Student: The target is protein NATD1-like, from Thoracicalcarea: MLTRAAARAGRGQIQQSLMSSAASDLSERQQLTVKHDLDSCELLIEMPGSDAKAYLQYDHGPDGVVDLQHTVVPESFRGKGVAKILAKAAFDYVVEQDLKMKLSCWYLQKYIKDNPSSEHVARVVE

The starting minibinder is: NRRRRIRRLIRIIRAILRITERILPRLSERSQRKLRRQQKRLEQAIELLKAMDARLDRTDPERAEKELRDLIKYLGIIIRAIIAIIRND

Computed backbone of the complex, before any changes:
């Protein structure tokens, strides 16, 4: 649609401004790819050789607000920054779609306090 | 003019619902559940459009246009999801 950066959420990860081509890209591309399942309203990460997945569930509203509802990270994914990657990908998607977001998920409320970005914060609604 | 746009959108959504209903039995069970969820969202959109139509004369024009624009974005998202469900079945 109108928003620019969000199309990148799934490919290279996801991926802070598509910027850090060296160490950051290697970390993301070696480990974790965010898939965006638009029909199920999920952002997800799968590990090769595992049937477990981490995911972020959301829902679009007819009022221009995306409800970011649940972030689920299995124990086997811990220590890899997976929840942080999903959170950023979700926020970037909302920016790309030029929408607002409701942070129903408690982790995302904490994340945005710890990692404020003016373009993300400006889109949060209650 | 806005009233005509609203009624046109309702007709388009109804056509989509009819098409998806014909496709539905040919999909896997998983895809059927996904498509029915999108159909419910389309039905909700029809009811919102009907409500807009009913109150159009009493709604500030700028607010009415924003509401319609938001719904059009929502419909676009739903339509893309429907296409993905059918393609990935």
């Amino acid at each position: 649609m109108l928003t620019r950066a969000a199309a990148r959420a799934g490919r290279g990860q996801i991926q802070q401004s598509l910027m850090s081509s060296a160490a950051s890209d290697l970390s993301e591309r070696q480990q974790l790819t965010v898939k965006h399942d638009l029909d199920s309203c999920e952002l997800l990460i799968e590990m090769p050789g595992s049937d477990a997945k981490a995911y972020l569930q959301y829902d679009h509203g007819p009022d221009g607000v995306v409800d970011l509802q649940h972030t689920v990270v299995p124990e086997s994914f811990r220590g890899k920054g997976v929840a942080k990657i999903l959170a950023k990908a979700a926020f970037d998607y909302v920016v790309e779609q030029d929408l607002k977001m409701k942070l129903s998920c408690w982790y995302l409320q904490k994340y945005i306090k710890d990692n404020p970005s003016s373009e993300h914060v400006a889109r949060v609604v209650e | 003019n806005r009233r005509r746009r609203i009624r046109r959108l309702i007709r388009i959504i109804r056509a989509i619902l009819r098409i998806t209903e014909r496709i539905l039995p040919r999909l896997s069970e998983r895809s059927q559940r996904k498509l029915r969820r999108q159909q419910k969202r389309l039905e909700q959109a029809i009811e919102l459009l009907k409500a807009m139509d009913a109150r159009l004369d009493r709604t500030d024009p700028e607010r009415a246009e924003k509401e319609l624009r938001d719904l059009i974005k929502y419909l676009g998202i739903i339509i893309r999801a429907i296409i993905a469900i059918i393609r990935n079945d």

All structures and binding outcomes here are computed, and none has been tested by experiment.

True or false: L71I, Y74F and I77V together are predicted to cost the binder some of its binding.

Tutor: True, and the loss is large. All three sit on the binder's third helix. L71 grazes target P62, Y74 lies against target H60, G61 and P62, and I77 rests on that same H60. The changes remove a hydroxyl and reshape two hydrophobic side chains, and no reliable complex emerges. Fit may matter closely here, but the blame cannot be divided.

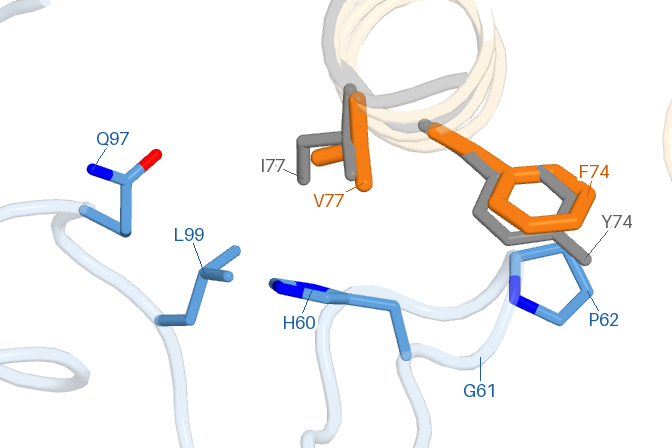
Y74F and I77V overlaid on the earlier pose near target H60, G61 and P62, with old side chains gray, new ones orange and target residues blue. The close-ups each come from a single predicted structure, whose polar contacts are dashed; only those that persist from model to model count as bonds in the text.

Student: Is A81P predicted to be deleterious to binding?

Tutor: Yes, plainly. Binder A81, in the third helix, brushes target L38 and D39, and with proline the placement becomes uncertain. Proline lacks the backbone NH that a helix needs for hydrogen bonding, so it probably distorts this stretch.

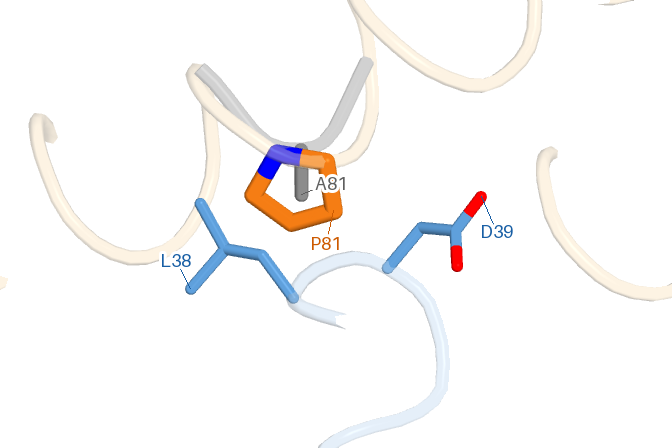
A81P overlaid on the earlier pose, beside target L38 and D39.

Student: Were the binder to carry K34E and R41N, how would it fare against the parent sequence, our best so far?

Tutor: Likely far worse. On the binder's second helix, K34 forms a salt bridge with target D39, while R41 lightly touches target C41, D59 and H60. The variant finds no dependable pose. Putting glutamate opposite one aspartate and removing a positive charge near another could each contribute.

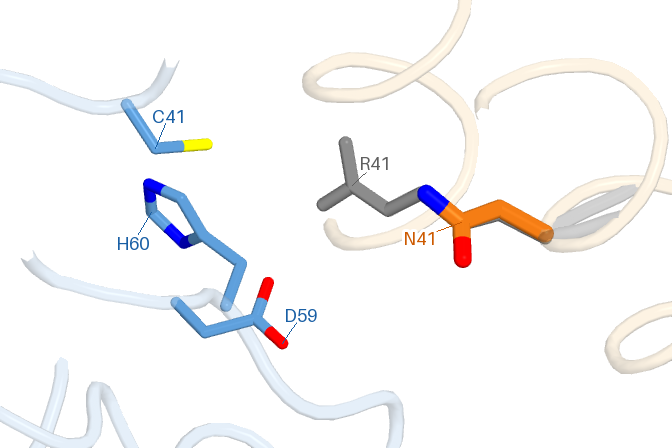
R41N overlaid on the earlier pose, near target C41, D59 and H60.

Student: Label the K34Q, L71F variant as a predicted gain, loss or neutral.

Tutor: A large loss. Glutamine cannot keep K34's salt bridge with target D39, and phenylalanine adds bulk where L71 just reaches target P62. The complex is no longer modelled convincingly, and either change could be responsible.

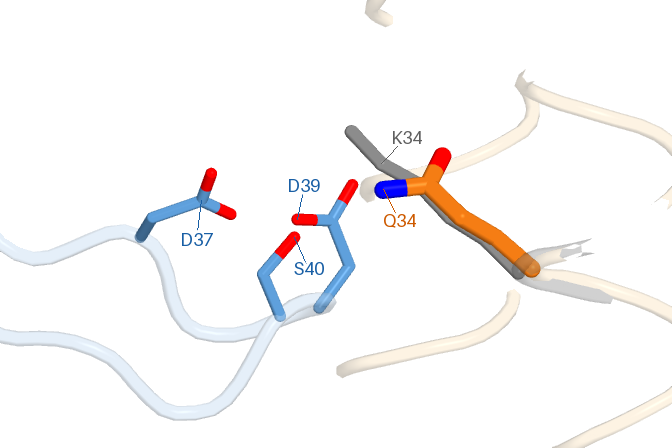
K34Q overlaid on the earlier pose, near target D37, D39 and S40.

Student: True or false: D70E would weaken predicted binding.

Tutor: True, severely. Binder D70, on the third helix, sits against target D63 and G64, and glutamate leaves the pose unresolved. The charge is unchanged, so the extra length is the likely problem, perhaps crowding the target or bringing the two acids closer.

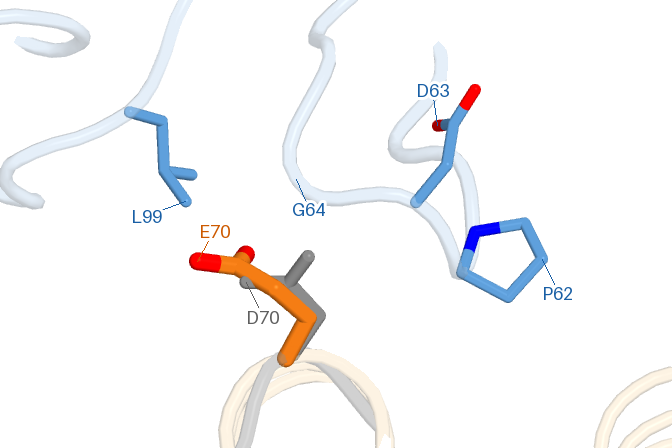
D70E overlaid on the earlier pose, near target P62, D63 and G64.

Student: Are M52L and D53E deleterious in the prediction?

Tutor: No, they are plainly advantageous, and this variant becomes the parent sequence. Neither second-helix position holds a steady contact with the target, before or after. Elsewhere, binder R37 even loses its salt bridge to target D59, and binder Y74 its contact with target H60. The contacts do not explain the gain, though an effect on the binder's own fold is possible.

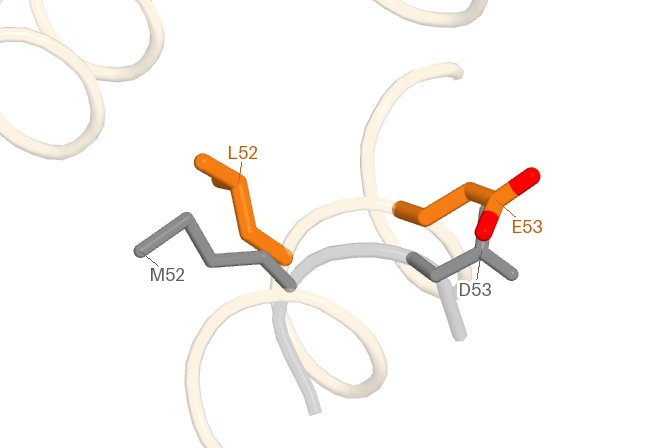
M52L and D53E, with no target residue close enough to draw.

Student: How would a binder carrying I77L compare with the new parent sequence?

Tutor: Likely far worse. Binder I77 rests on target H60, whereas leucine yields no trustworthy complex. The two have the same size and similar hydrophobicity but branch at different carbons, so this spot seems to depend on shape.

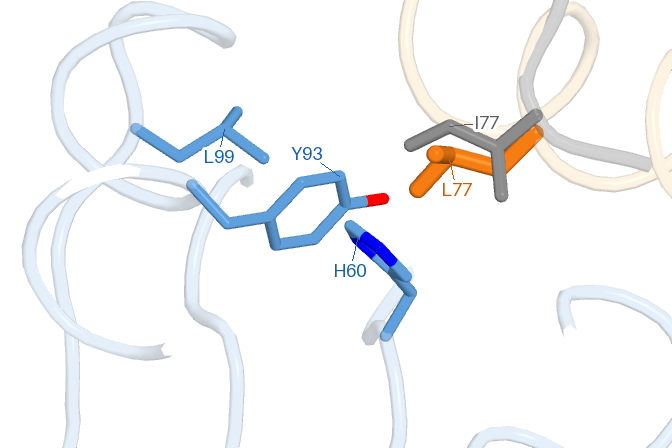
I77L overlaid on the earlier pose, near target H60, Y93 and L99.

Student: Is R37A with R41H and Q44R a predicted gain, a loss or neutral?

Tutor: A large loss. These second-helix residues only skim the target: R37 at D39, R41 at H60 and Q44 at P62. After the changes, the binder has no settled placement. Two arginines disappear near the target's aspartates, and the new one may be poorly placed to compensate, but no change is tested separately.

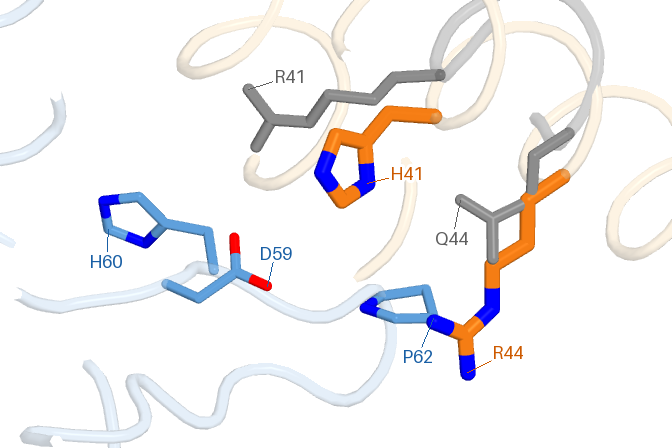
R41H and Q44R near target D59, H60 and P62.

Student: True or false: K66V, Y74Q and A84L would cost the binder predicted binding.

Tutor: True, a great deal, and no reliable pose remains. Along the third helix, K66 loses its charge beside target D63, Y74 loses the ring that covers target G61 and P62, and A84 grows bulkier beside target D39. The missing ring is a plausible cause, though so are the others.

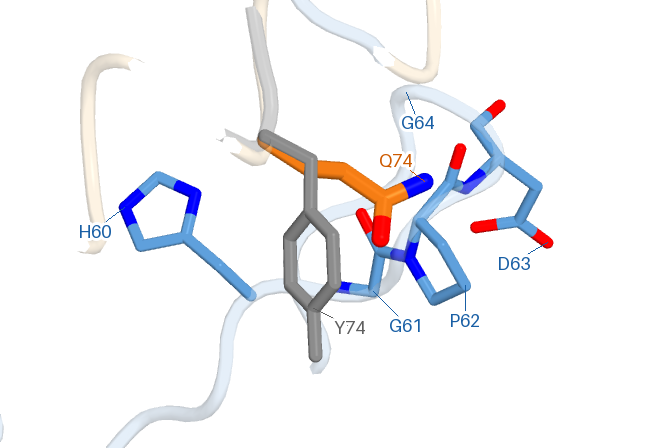
Y74Q overlaid on the earlier pose, beside target H60 through G64.

Student: Is the combination of K66E, L71P and I77M expected to harm binding?

Tutor: Yes, greatly. It puts an acid near target D63, a proline into the third helix near target P62, and a flexible chain where I77 meets target H60. The model cannot place this binder with confidence, and repulsion, helix distortion or poorer fit could each be why.

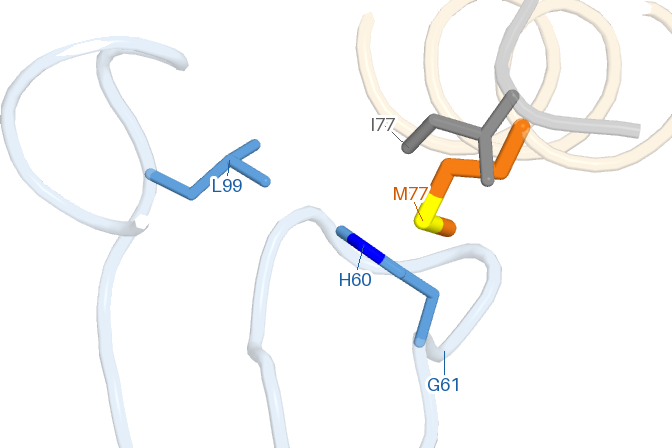
I77M overlaid on the earlier pose, near target H60, G61 and L99.

Student: Were the binder to carry R37H and R41S, how would it fare?

Tutor: Likely worse than the parent sequence, by a clear margin. The arginines lightly touch target D39 and H60, respectively. Their shorter replacements make no steady contact, and the binder shifts position. Long, positive side chains may help orient the second helix even when their direct contacts are slight.

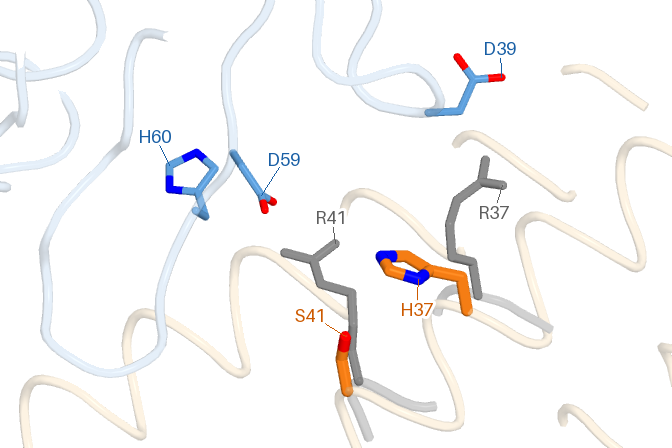
R37H and R41S near target D39, D59 and H60.

Student: How would you label R41F with K73E for predicted binding?

Tutor: A large loss, with no credible pose. Binder K73, on the third helix, makes a salt bridge with target D98 and a hydrogen bond to its backbone. Glutamate can supply neither and probably repels D98. Phenylalanine also removes the charge from binder position 41, near target H60, so the effects are entangled.

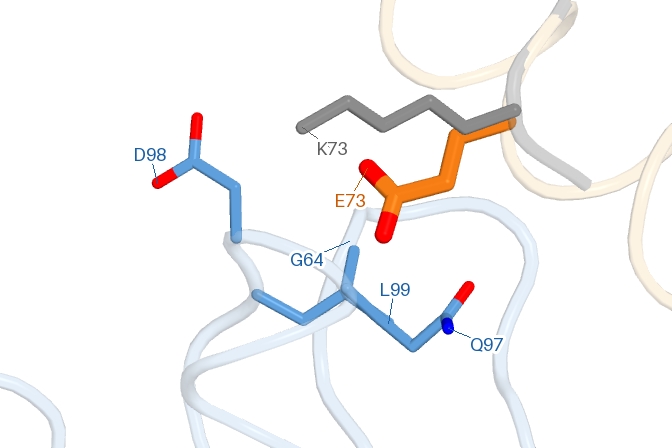
K73E overlaid on the earlier pose, near target Q97, D98 and L99.

Student: True or false: L71Y would reduce predicted binding.

Tutor: True, sharply. Binder L71 only grazes target P62, yet tyrosine alone leaves the complex uncertain. That slight contact hardly explains the result. Leucine may instead support the packing of the binder's own helices, which would also fit the losses in variants carrying isoleucine, phenylalanine or proline there.

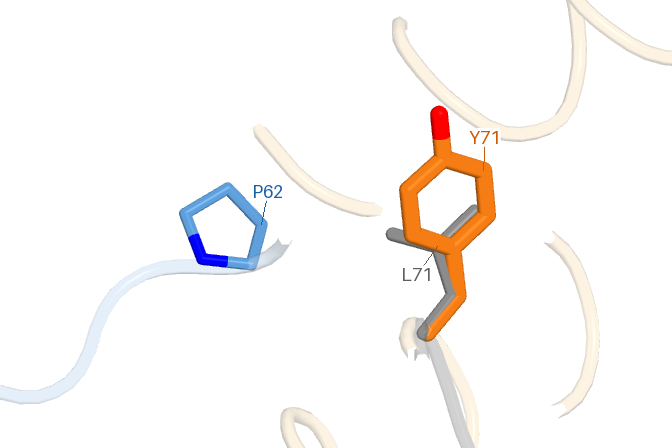
L71Y overlaid on the earlier pose, near target P62.

Student: Are R41K, K66R and D89N together predicted to be deleterious?

Tutor: No, they are highly advantageous, and all three enter the parent sequence. Where binder R41 skimmed target H60, K41 forms a salt bridge with target D59. R66 gives up K66's faint contact with target D63, and position 89, at the binder's tail, has no steady contact either way. Binder K34 also gains a hydrogen bond to target S40, and binder Y74 regains target H60. The new salt bridge is an appealing explanation, but this round does not isolate it.

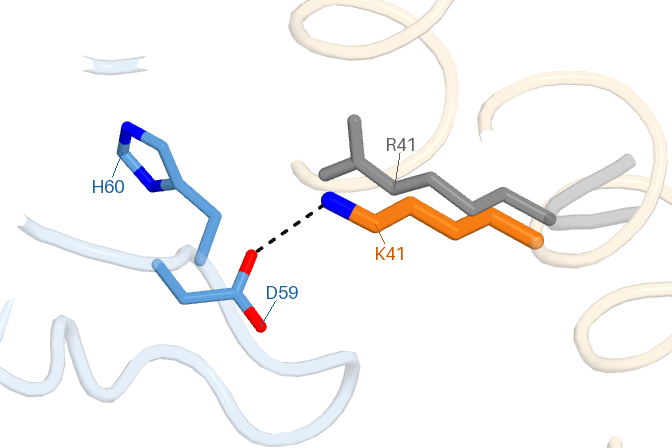
R41K near target D59 and H60.

Student: How would I77M on its own fare against this parent sequence?

Tutor: Likely far worse. Methionine keeps I77's contact with target H60 and also reaches target Q97, so lost contacts do not explain it. As with leucine, the inference is that isoleucine's compact shape, branched next to the backbone, suits this spot better.

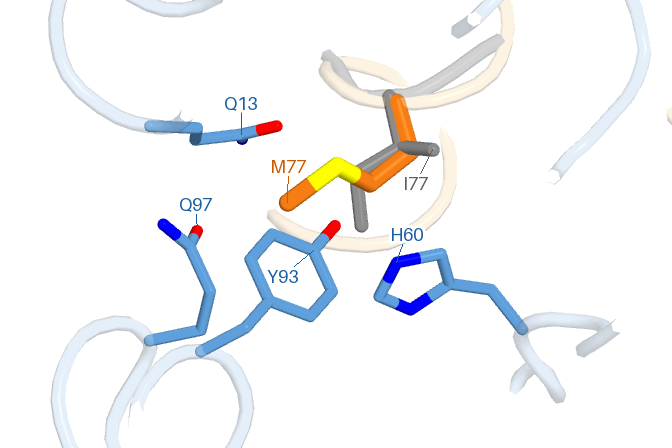
I77M near target H60, Y93 and Q97, with the old binder overlaid on the new pose.

Student: Is Q38F a gain, a loss or neutral in the prediction?

Tutor: A clear gain, and it is carried forward. Binder Q38, on the second helix, has no steady contact with the target, while F38 lies against target D39 and C41. The ring probably covers surface that the flexible, polar glutamine left unused.

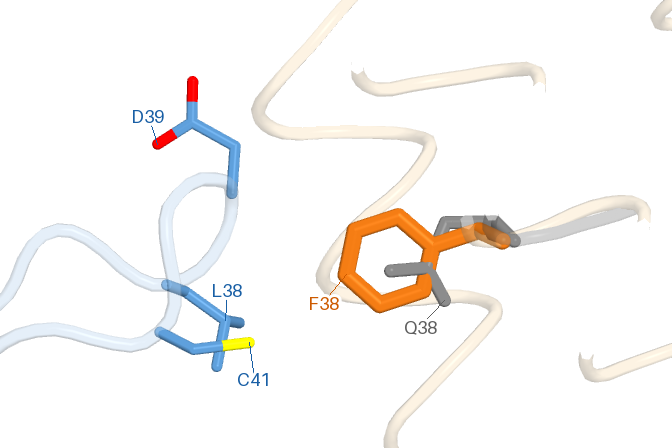
Q38F beside target L38, D39 and C41.

Student: True or false: K73D would cost the binder some predicted binding.

Tutor: True, a lot. In this parent sequence, binder K73 donates a hydrogen bond to the backbone of target D98. Aspartate cannot do that and brings negative charge toward an acidic residue, and no dependable pose is found. This suggests that K73E also contributed to the earlier loss.

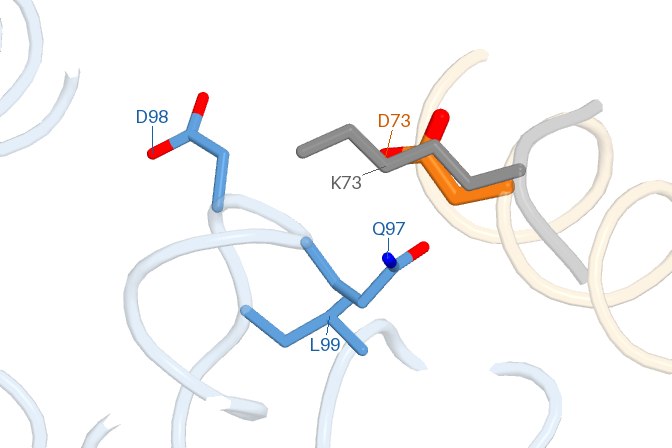
K73D overlaid on the earlier pose, near target Q97, D98 and L99.

Student: Which design is best overall?

Tutor: The one carrying Q38F, R41K, M52L, D53E, K66R and D89N. Its interface is confidently modelled, and it is predicted to bind far better than the start: NRRRRIRRLIRIIRAILRITERILPRLSERSQRKLRRFQKKLEQAIELLKALEARLDRTDPERAERELRDLIKYLGIIIRAIIAIIRNN

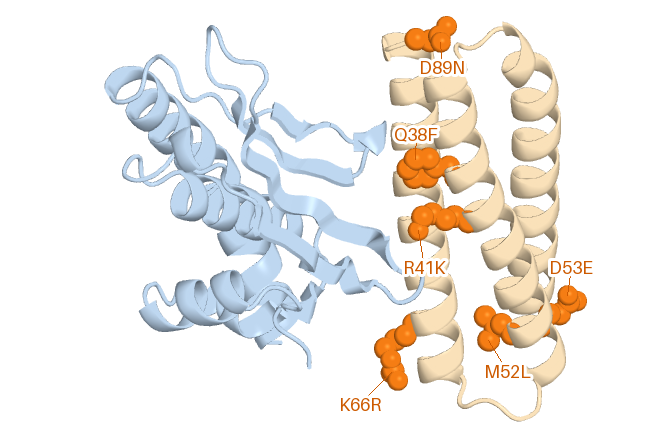
The final complex, with the target pale blue, the binder pale orange and side chains that differ from the start as orange spheres.

Student: What does this target want from a binder?

Tutor: The predictions favor positive side chains facing its aspartates. In the final model, binder K34 pairs with target D39 and hydrogen-bonds to target S40, while binder R37 and K41 both pair with target D59. Binder K73 bonds to the backbone of target D98, and binder R80 to target Q97.

They also favor well-fitted packing: an aromatic ring at binder position 38 against target D39 and C41, tyrosine at 74 across target H60 to P62, and isoleucine at 77 on target H60. Binder L48 meets target P62, and the short binder D70 fits beside target D63. Binder A81 rests on target L38, and binder A84 and I85 on target D39. Several of these, including Y74, are never changed alone, so their requirements are less certain.

The predictions disfavor acid at binder position 73, a longer acid at 70, tyrosine at 71, leucine or methionine at 77, and proline in the third helix. On the evidence of combined changes, they also disfavor removing positive charge from 34, 37 or 41.